Biochemist: A strand glutamate stands out at this site, with an aspartate in the turn just before it and helices and loops nearby. The target is a glutaredoxin family protein from Pseudoxanthomonas, and the binder is a nanobody.

The target sequence is MSRTFLILVSILAALGAGHHAWKRIKAHLEASMMDAAIVESSRNSVLVYGRDGCGYTRQMLASLQSRNIPVTYVDLDLPHASSAFHERFDGTGLAGPRGYALPVVEVDGEVSMRPTPDVVAYHFQTRD

The starting nanobody is QVQLQESGGGLVQAGGSLRLSCAASGNISSISRMGWYRQAPGKERELVASITSLGNTKYADSVKGRFTISRDNAKNTVYLQMNSLKPEDTAVYYCAARRFRSLTYPPPPSDDYDYWGQGTQVTVSS

Predicted structure:
Amino acid sequence: MSRTFLILVSILAALGAGHHAWKRIKAHLEASMMDAAIVESSRNSVLVYGRDGCGYTRQMLASLQSRNIPVTYVDLDLPHASSAFHERFDGTGLAGPRGYALPVVEVDGEVSMRPTPDVVAYHFQTRD
Amino acid sequence: QVQLQESGGGLVQAGGSLRLSCAASGNISSISRMGWYRQAPGKERELVASITSLGNTKYADSVKGRFTISRDNAKNTVYLQMNSLKPEDTAVYYCAARRFRSLTYPPPPSDDYDYWGQGTQVTVSS
């Protein structure tokens, strides 16, 4: 093997390792930032976990918006959001026998499947 | 169905630290919130700190900045780290746990928890 070939192979290996490390670091930072944003948002807004294609999700979002209630919407059609949702809620007893009924709504650290908008609004307005 | 075991109480001088532990067993995946309450002689039981399954924490104003609640999901244990202890912190400390349930109107009382530990004495001498 020529010295030039060994140098080129080493440079390519270093660039590949650096790219892989960057991708892992970036993914970890993005996940950490999302977790922190959800925790911070849970103190100051209603968290709505749902899908754009879900009629109950759209009704919940529209109702809370019309009441000027701050909402953090977590779109479960996004793979990272869906993965984080299942990582958090699987095995907790929240899911029914057919899975999760969307939207899943969190107010003041309490989580419920498909609550009414009136109950959600009341819990938010009386939270401490 | 869920059992709570407290430990870590005792006697400590003012300015000192203690860490309380609450180990949960049984159907622990059904728990949405765990917390610490305390009751001094002649006083009503009061919230000290609570933590949800999401990790959202709440603290009584009298302990903010001195106490930290945390959760170790692998051990199913909730901790209360108590720093800068004062004689006023002297009480029986109770671990409590609440199950997931539907949001209701009106909301239940703040101390409406499903499971309670036996309590552990914390005494802070001057």

Structural biologist: All structures and binding changes here are computed, and none is measured at the bench. Numbering runs sequentially along each chain, without an antibody scheme. Each mutant is compared with the parent sequence, meaning the best design so far.

Biochemist: The binder's Leu54, in CDR2, rests against target Ile38, Val39 and Arg88. Does Leu54→Pro give the target a stronger partner?

Structural biologist: No, a weaker one is predicted, and the model cannot place it reliably. Proline shortens the side chain and constrains the backbone, and either might unsettle this version of the loop.

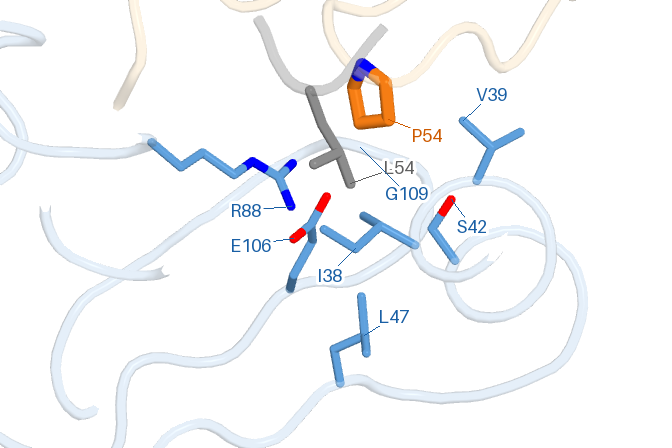
Leu54→Pro near target Ile38, Val39 and Arg88, with the old side chain gray, the new one orange and target residues blue. Throughout, dashed lines are the polar contacts of just the one model drawn; the discussion ignores those that don't recur across predictions.

Biochemist: In CDR3, Leu103 lies against target Glu110, Ser112, Pro115 and His123. How does Leu103→Gly alter binding?

Structural biologist: It erodes predicted binding and leaves the placement uncertain. Glycine has no side chain to cover that surface, and probably makes the loop floppier too.

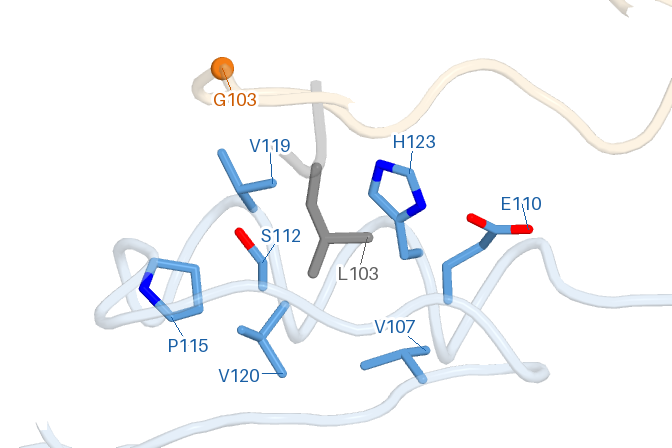
Leu103→Gly laid onto the earlier design's pose, near target Glu110, Ser112, Pro115 and His123.

Biochemist: Arg98, also in CDR3, only grazes target Glu110. What is the verdict on Arg98→Leu: tighter, looser or the same?

Structural biologist: Looser, by prediction, with no dependable structure. Charges attract even without close contact, so an arginine near that glutamate may contribute more than it appears to.

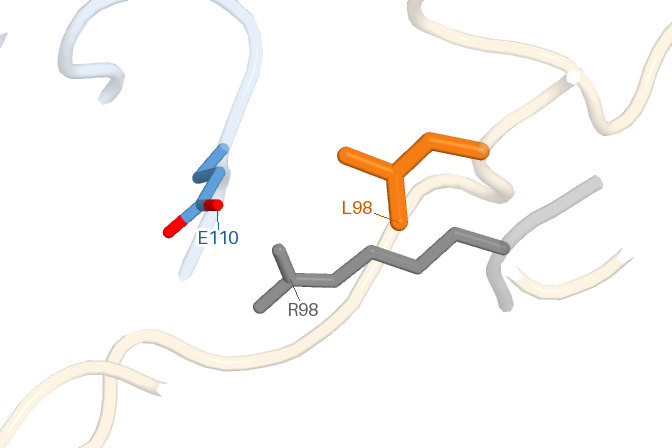
Arg98→Leu beside target Glu110.

Biochemist: Ser32 in CDR1 brushes target Gly109 and Glu110, while Phe100 in CDR3 sits on target Thr92 and Val111. What is the effect of Ser32→Thr with Phe100→Pro?

Structural biologist: Strongly negative in the prediction, and no clear arrangement emerges. Losing the aromatic ring is a plausible cause, but the two changes cannot be separated.

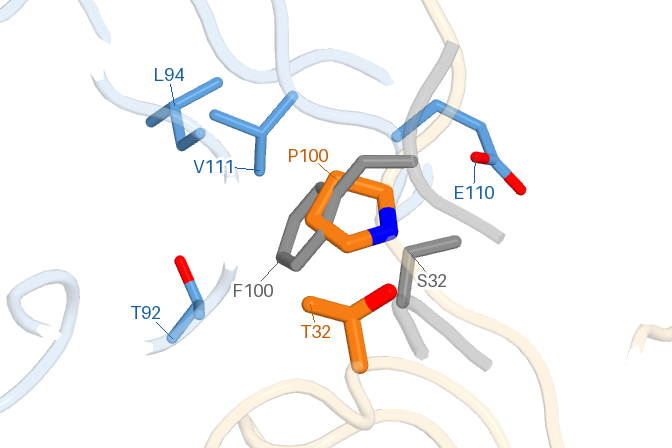
Ser32→Thr and Phe100→Pro near target Thr92, Leu94, Glu110 and Val111.

Biochemist: The backbone of CDR3's Thr104 hydrogen-bonds to target His123. Does Thr104→Val make a stronger partner?

Structural biologist: No, a roughly equivalent one is predicted, so the parent sequence stays. Valine keeps the same bond, presumably because a backbone contact has no need of threonine's hydroxyl.

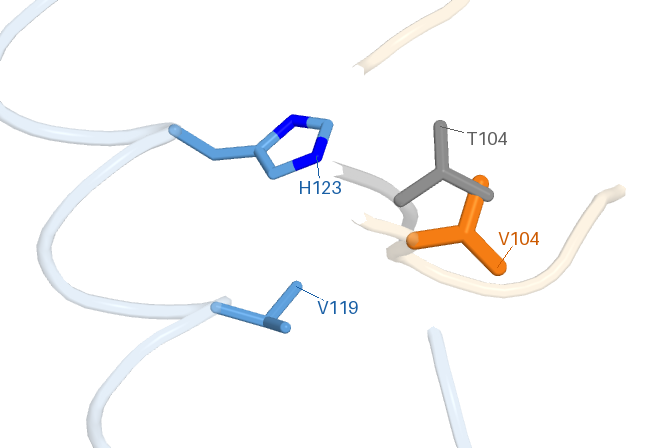
Thr104→Val beside target Val119 and His123.

Biochemist: Arg33 in CDR1 hydrogen-bonds to the backbone of target Asp108 and forms a salt bridge with Glu110, which the binder's Arg98 skims. What do Arg33→Leu and Arg98→Gln do together?

Structural biologist: They sharply erode predicted binding, and the complex cannot be modelled with confidence. Removing both positive charges probably leaves this acidic patch poorly matched, though each change's share is unknown.

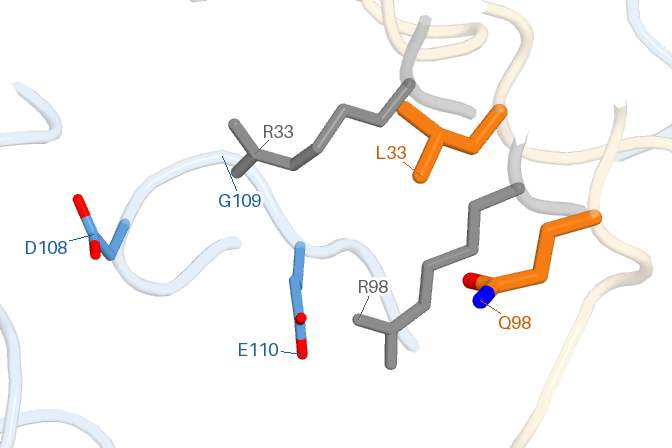
Arg33→Leu and Arg98→Gln near target Asp108, Gly109 and Glu110.

Biochemist: Back to Leu54, against target Ile38, Val39 and Arg88. Is Leu54→Arg tighter, looser or the same?

Structural biologist: About the same in the model, and it is not kept. The arginine hydrogen-bonds to target Tyr49 and makes a salt bridge with Glu106, but it also lies against the like-charged Arg88. The binder's Pro107 loses contact with target His123. The gains and costs seem to cancel.

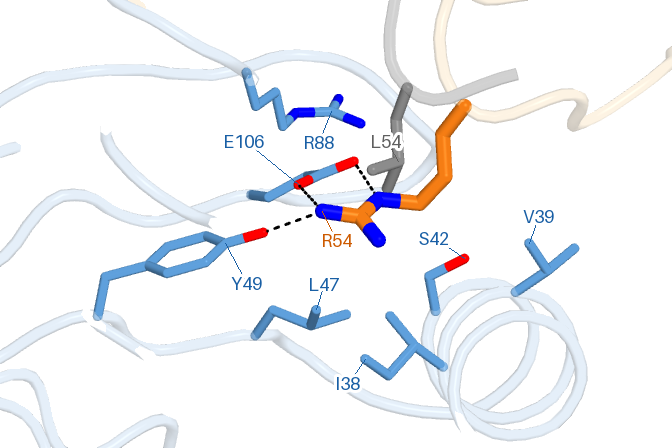
Leu54→Arg near target Tyr49, Arg88 and Glu106.

Biochemist: Asn56 in CDR2 hydrogen-bonds to target Ser42. What is the effect of Asn56→Leu?

Structural biologist: Positive, as predicted binding goes, and this mutant becomes the parent sequence. Leucine lies against target Arg43, whose long carbon stem can accommodate a nonpolar neighbor. The backbones of the binder's Thr57 and Leu103 gain hydrogen bonds to target Arg43 and Ser112, respectively. Arg33 moves its salt bridge from target Glu110 to Asp108, and the binder's Thr52 leaves target Gly109. The benefit may come from this resettling as well as from leucine itself.

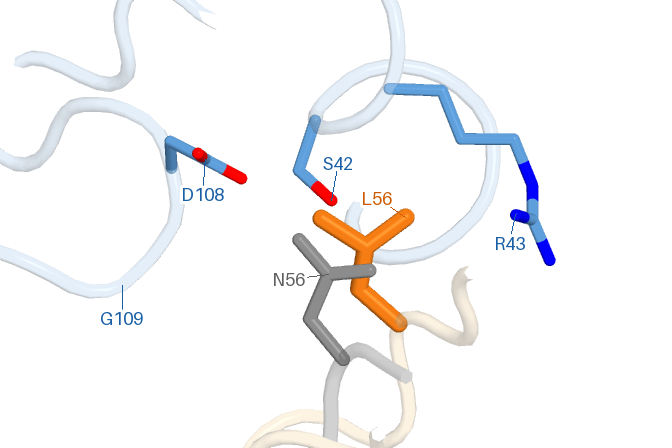
Asn56→Leu near target Ser42 and Arg43.

Biochemist: Leu54 still touches target Ile38, Val39 and Arg88, and Thr104 has its backbone bond to target His123. Do Leu54→Pro and Thr104→Gly together give a stronger partner?

Structural biologist: Yes, a stronger one is predicted, and both changes are carried forward. Proline nestles against target Asp35 and Ile38, and glycine keeps the His123 bond. Leu56 now reaches target Val39, Arg33 returns to Glu110 and Thr52 to Gly109, while the binder's Ser53 and Thr57 lose their bonds to target Arg88 and Arg43. Proline alone hurt earlier, so its effect may depend on Leu56, or Gly104 may supply the gain.

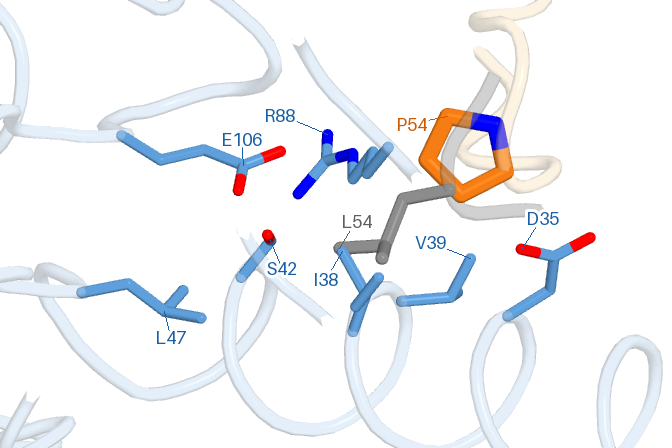
Leu54→Pro near target Asp35, Ile38 and Val39.

Biochemist: Phe100 now contacts target Phe89, Thr92 and Val111. How does Phe100→Ser alter binding?

Structural biologist: It erodes predicted binding severely, and no trustworthy pose remains. A small polar serine probably cannot fill the largely nonpolar patch that the ring covers. That fits the earlier mutant carrying proline here.

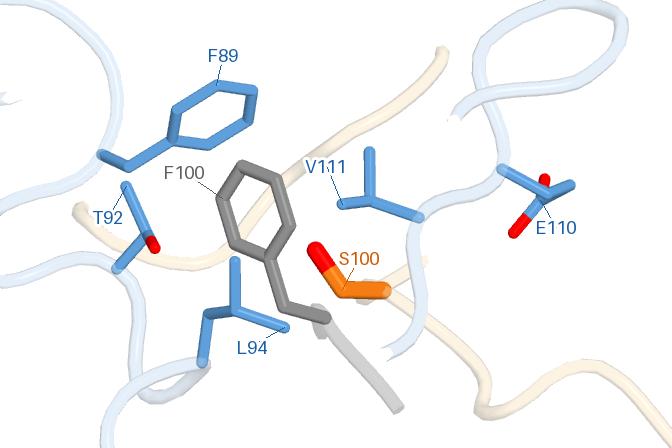
Phe100→Ser near target Phe89, Thr92, Leu94 and Val111.

Biochemist: Pro54 sits against target Asp35 and Ile38. What is the verdict on Pro54→Asn?

Structural biologist: Looser, according to the prediction. Asparagine touches target Val39 and Arg88 instead. Thr52 slips off target Gly109, although Arg98 settles against Glu110. Proline's compact, rigid ring seems to suit the loop better in this background.

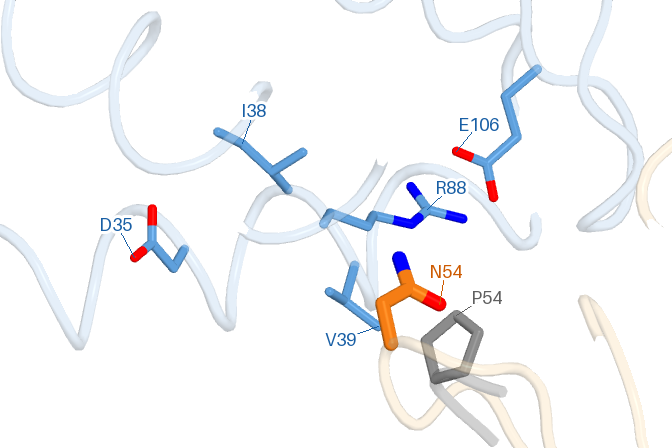
Pro54→Asn near target Asp35, Ile38, Val39 and Arg88.

Biochemist: In CDR2, Ser53 makes only glancing contact with target Asp35, and Leu56 leans on target Val39 and Arg43. What is the effect of Ser53→Leu with Leu56→Ile?

Structural biologist: Strongly negative in the model, with the binder's position left in doubt. Extra bulk at 53 could crowd the interface, or isoleucine's branch near the backbone could fit poorly at 56. This mutant does not say which.

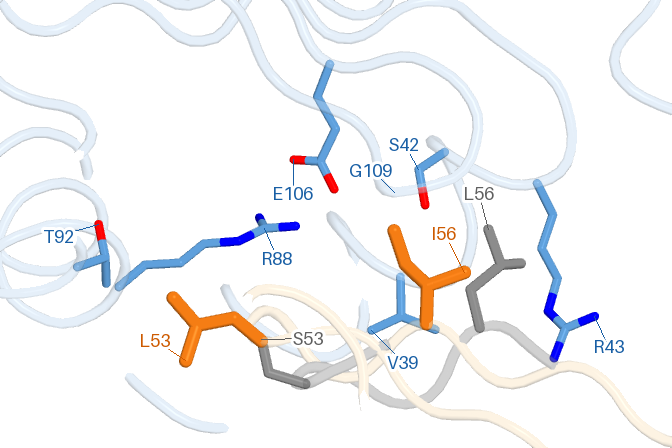
Ser53→Leu and Leu56→Ile near target Val39, Ser42, Arg43 and Arg88.

Biochemist: Ser29 in CDR1 hydrogen-bonds to the backbone of target Gly91. Does Ser29→Arg give a stronger partner?

Structural biologist: Yes, a stronger one is predicted, and it becomes the parent sequence. Arginine bonds to the backbone of target Glu87, Arg88 and Asp90, where a helix gives way to a loop. Free carbonyls at a helix end suit a long, positive hydrogen-bond donor, which likely explains the gain. The pose also shifts: Leu56 reaches target Asp108, while Leu103 lets go of target Glu110, Ser112 and His123.

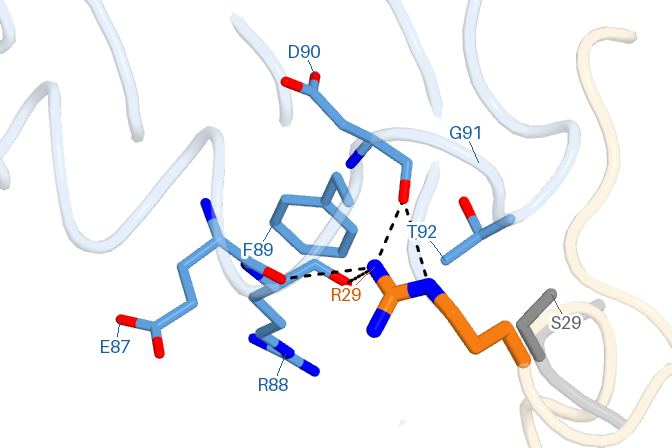
Ser29→Arg near target Glu87, Arg88, Asp90 and Gly91.

Biochemist: Leu56 now touches target Val39, Arg43 and Asp108. What does Leu56→Arg do to binding?

Structural biologist: It erodes predicted binding greatly. Arginine keeps the Val39 and Arg43 contacts and adds a salt bridge to Asp108. Leu103 even regains target Ser112 and His123, and Pro107 meets target Tyr122. But the new positive charge sits close to target Arg43, and that repulsion may outweigh the extra contacts.

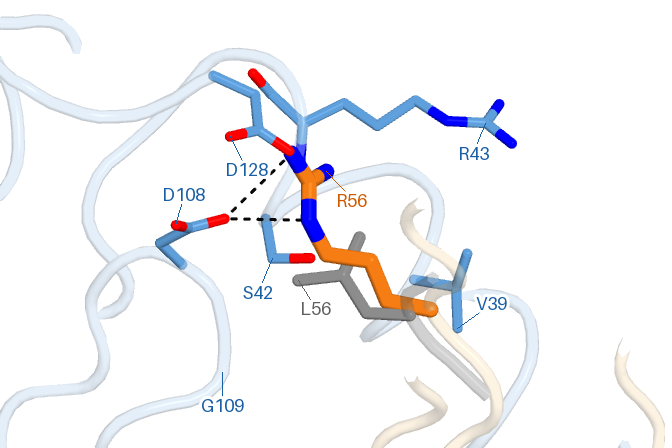
Leu56→Arg near target Val39, Arg43 and Asp108.

Biochemist: Arg29 holds the backbone of target Glu87, Arg88 and Asp90, and Thr57 in CDR2 just brushes target Arg43. Are Arg29→Tyr and Thr57→Glu together tighter, looser or the same?

Structural biologist: Far looser by prediction, with no credible placement. Tyrosine lacks arginine's charge and its spread of donors, which could explain it, but the glutamate may also contribute.

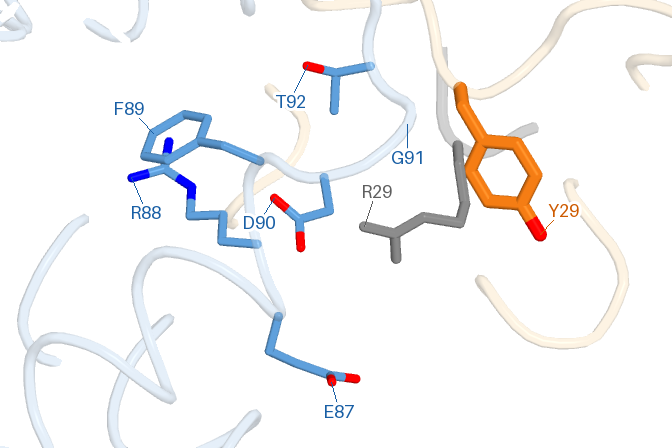
Arg29→Tyr near target Glu87, Arg88 and Asp90.

Biochemist: With Leu56 against target Val39, Arg43 and Asp108, what is the effect of Leu56→Asn?

Structural biologist: The predicted effect is negative. Asparagine recovers the hydrogen bond to target Ser42 and touches Val39 and Gly109, but no longer meets Arg43 or Asp108. As in the earlier swap in the other direction, leucine's packing appears to be worth more than that bond.

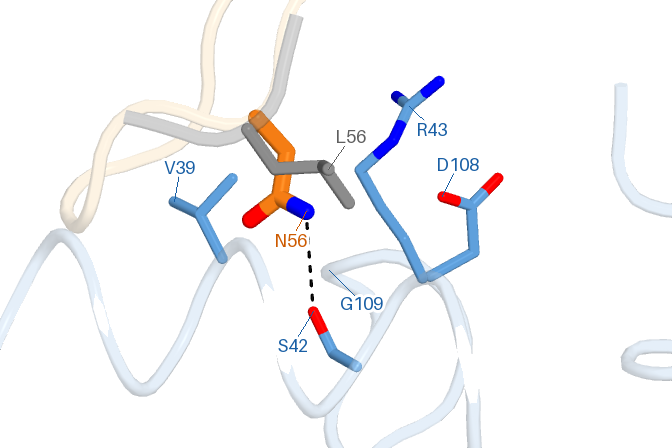
Leu56→Asn near target Val39, Ser42, Arg43 and Gly109.

Biochemist: Which design comes out best overall?

Structural biologist: The one carrying Ser29→Arg, Leu54→Pro, Asn56→Leu and Thr104→Gly. It is predicted to bind far better than the start, and its interface is modelled with confidence.

Its sequence is QVQLQESGGGLVQAGGSLRLSCAASGNIRSISRMGWYRQAPGKERELVASITSPGLTKYADSVKGRFTISRDNAKNTVYLQMNSLKPEDTAVYYCAARRFRSLGYPPPPSDDYDYWGQGTQVTVSS

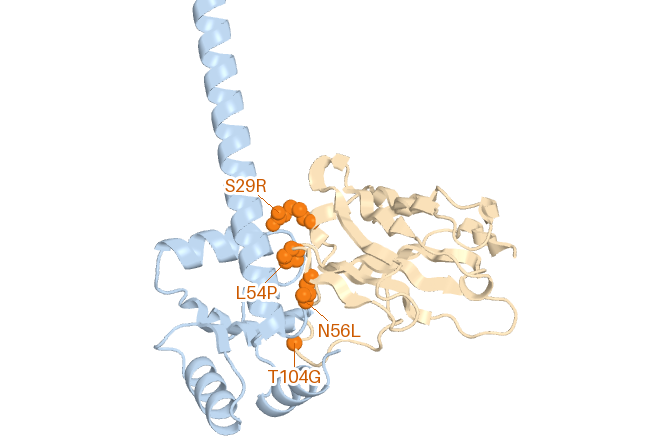
The whole final complex, with the target pale blue, the binder pale orange and the side chains that differ from the start as orange spheres.

Biochemist: So what does this target want from a binder?

Structural biologist: The predictions favor positive side chains around the target's acidic turn and strand. In the final model, the binder's Arg33 and Arg98 pair with target Glu110, and its Lys58 pairs with target Asp108, though Lys58 is never varied. They also favor arginine at binder position 29, donating hydrogen bonds to the target's backbone at the helix end.

Nonpolar packing carries much of the rest. The predictions favor a large ring at binder position 100, against target Phe89, Thr92 and Leu94, and leucine at 56, against target Val39 and Arg43. Proline at 54 fits against target Asp35 and Ile38, but is favored only in the company of Leu56 and Gly104. Position 104 seems tolerant, probably because its bond to the target, where present, uses the backbone.

The predictions argue against shrinking Phe100, removing the arginines that face target Glu110, or putting a positive charge at 56 beside target Arg43. Glycine at 103 is also disfavored, at least in the starting pose. An added salt bridge or hydrogen bond is no guarantee of better predicted binding, so weigh each against the neighboring charges and the packing it replaces.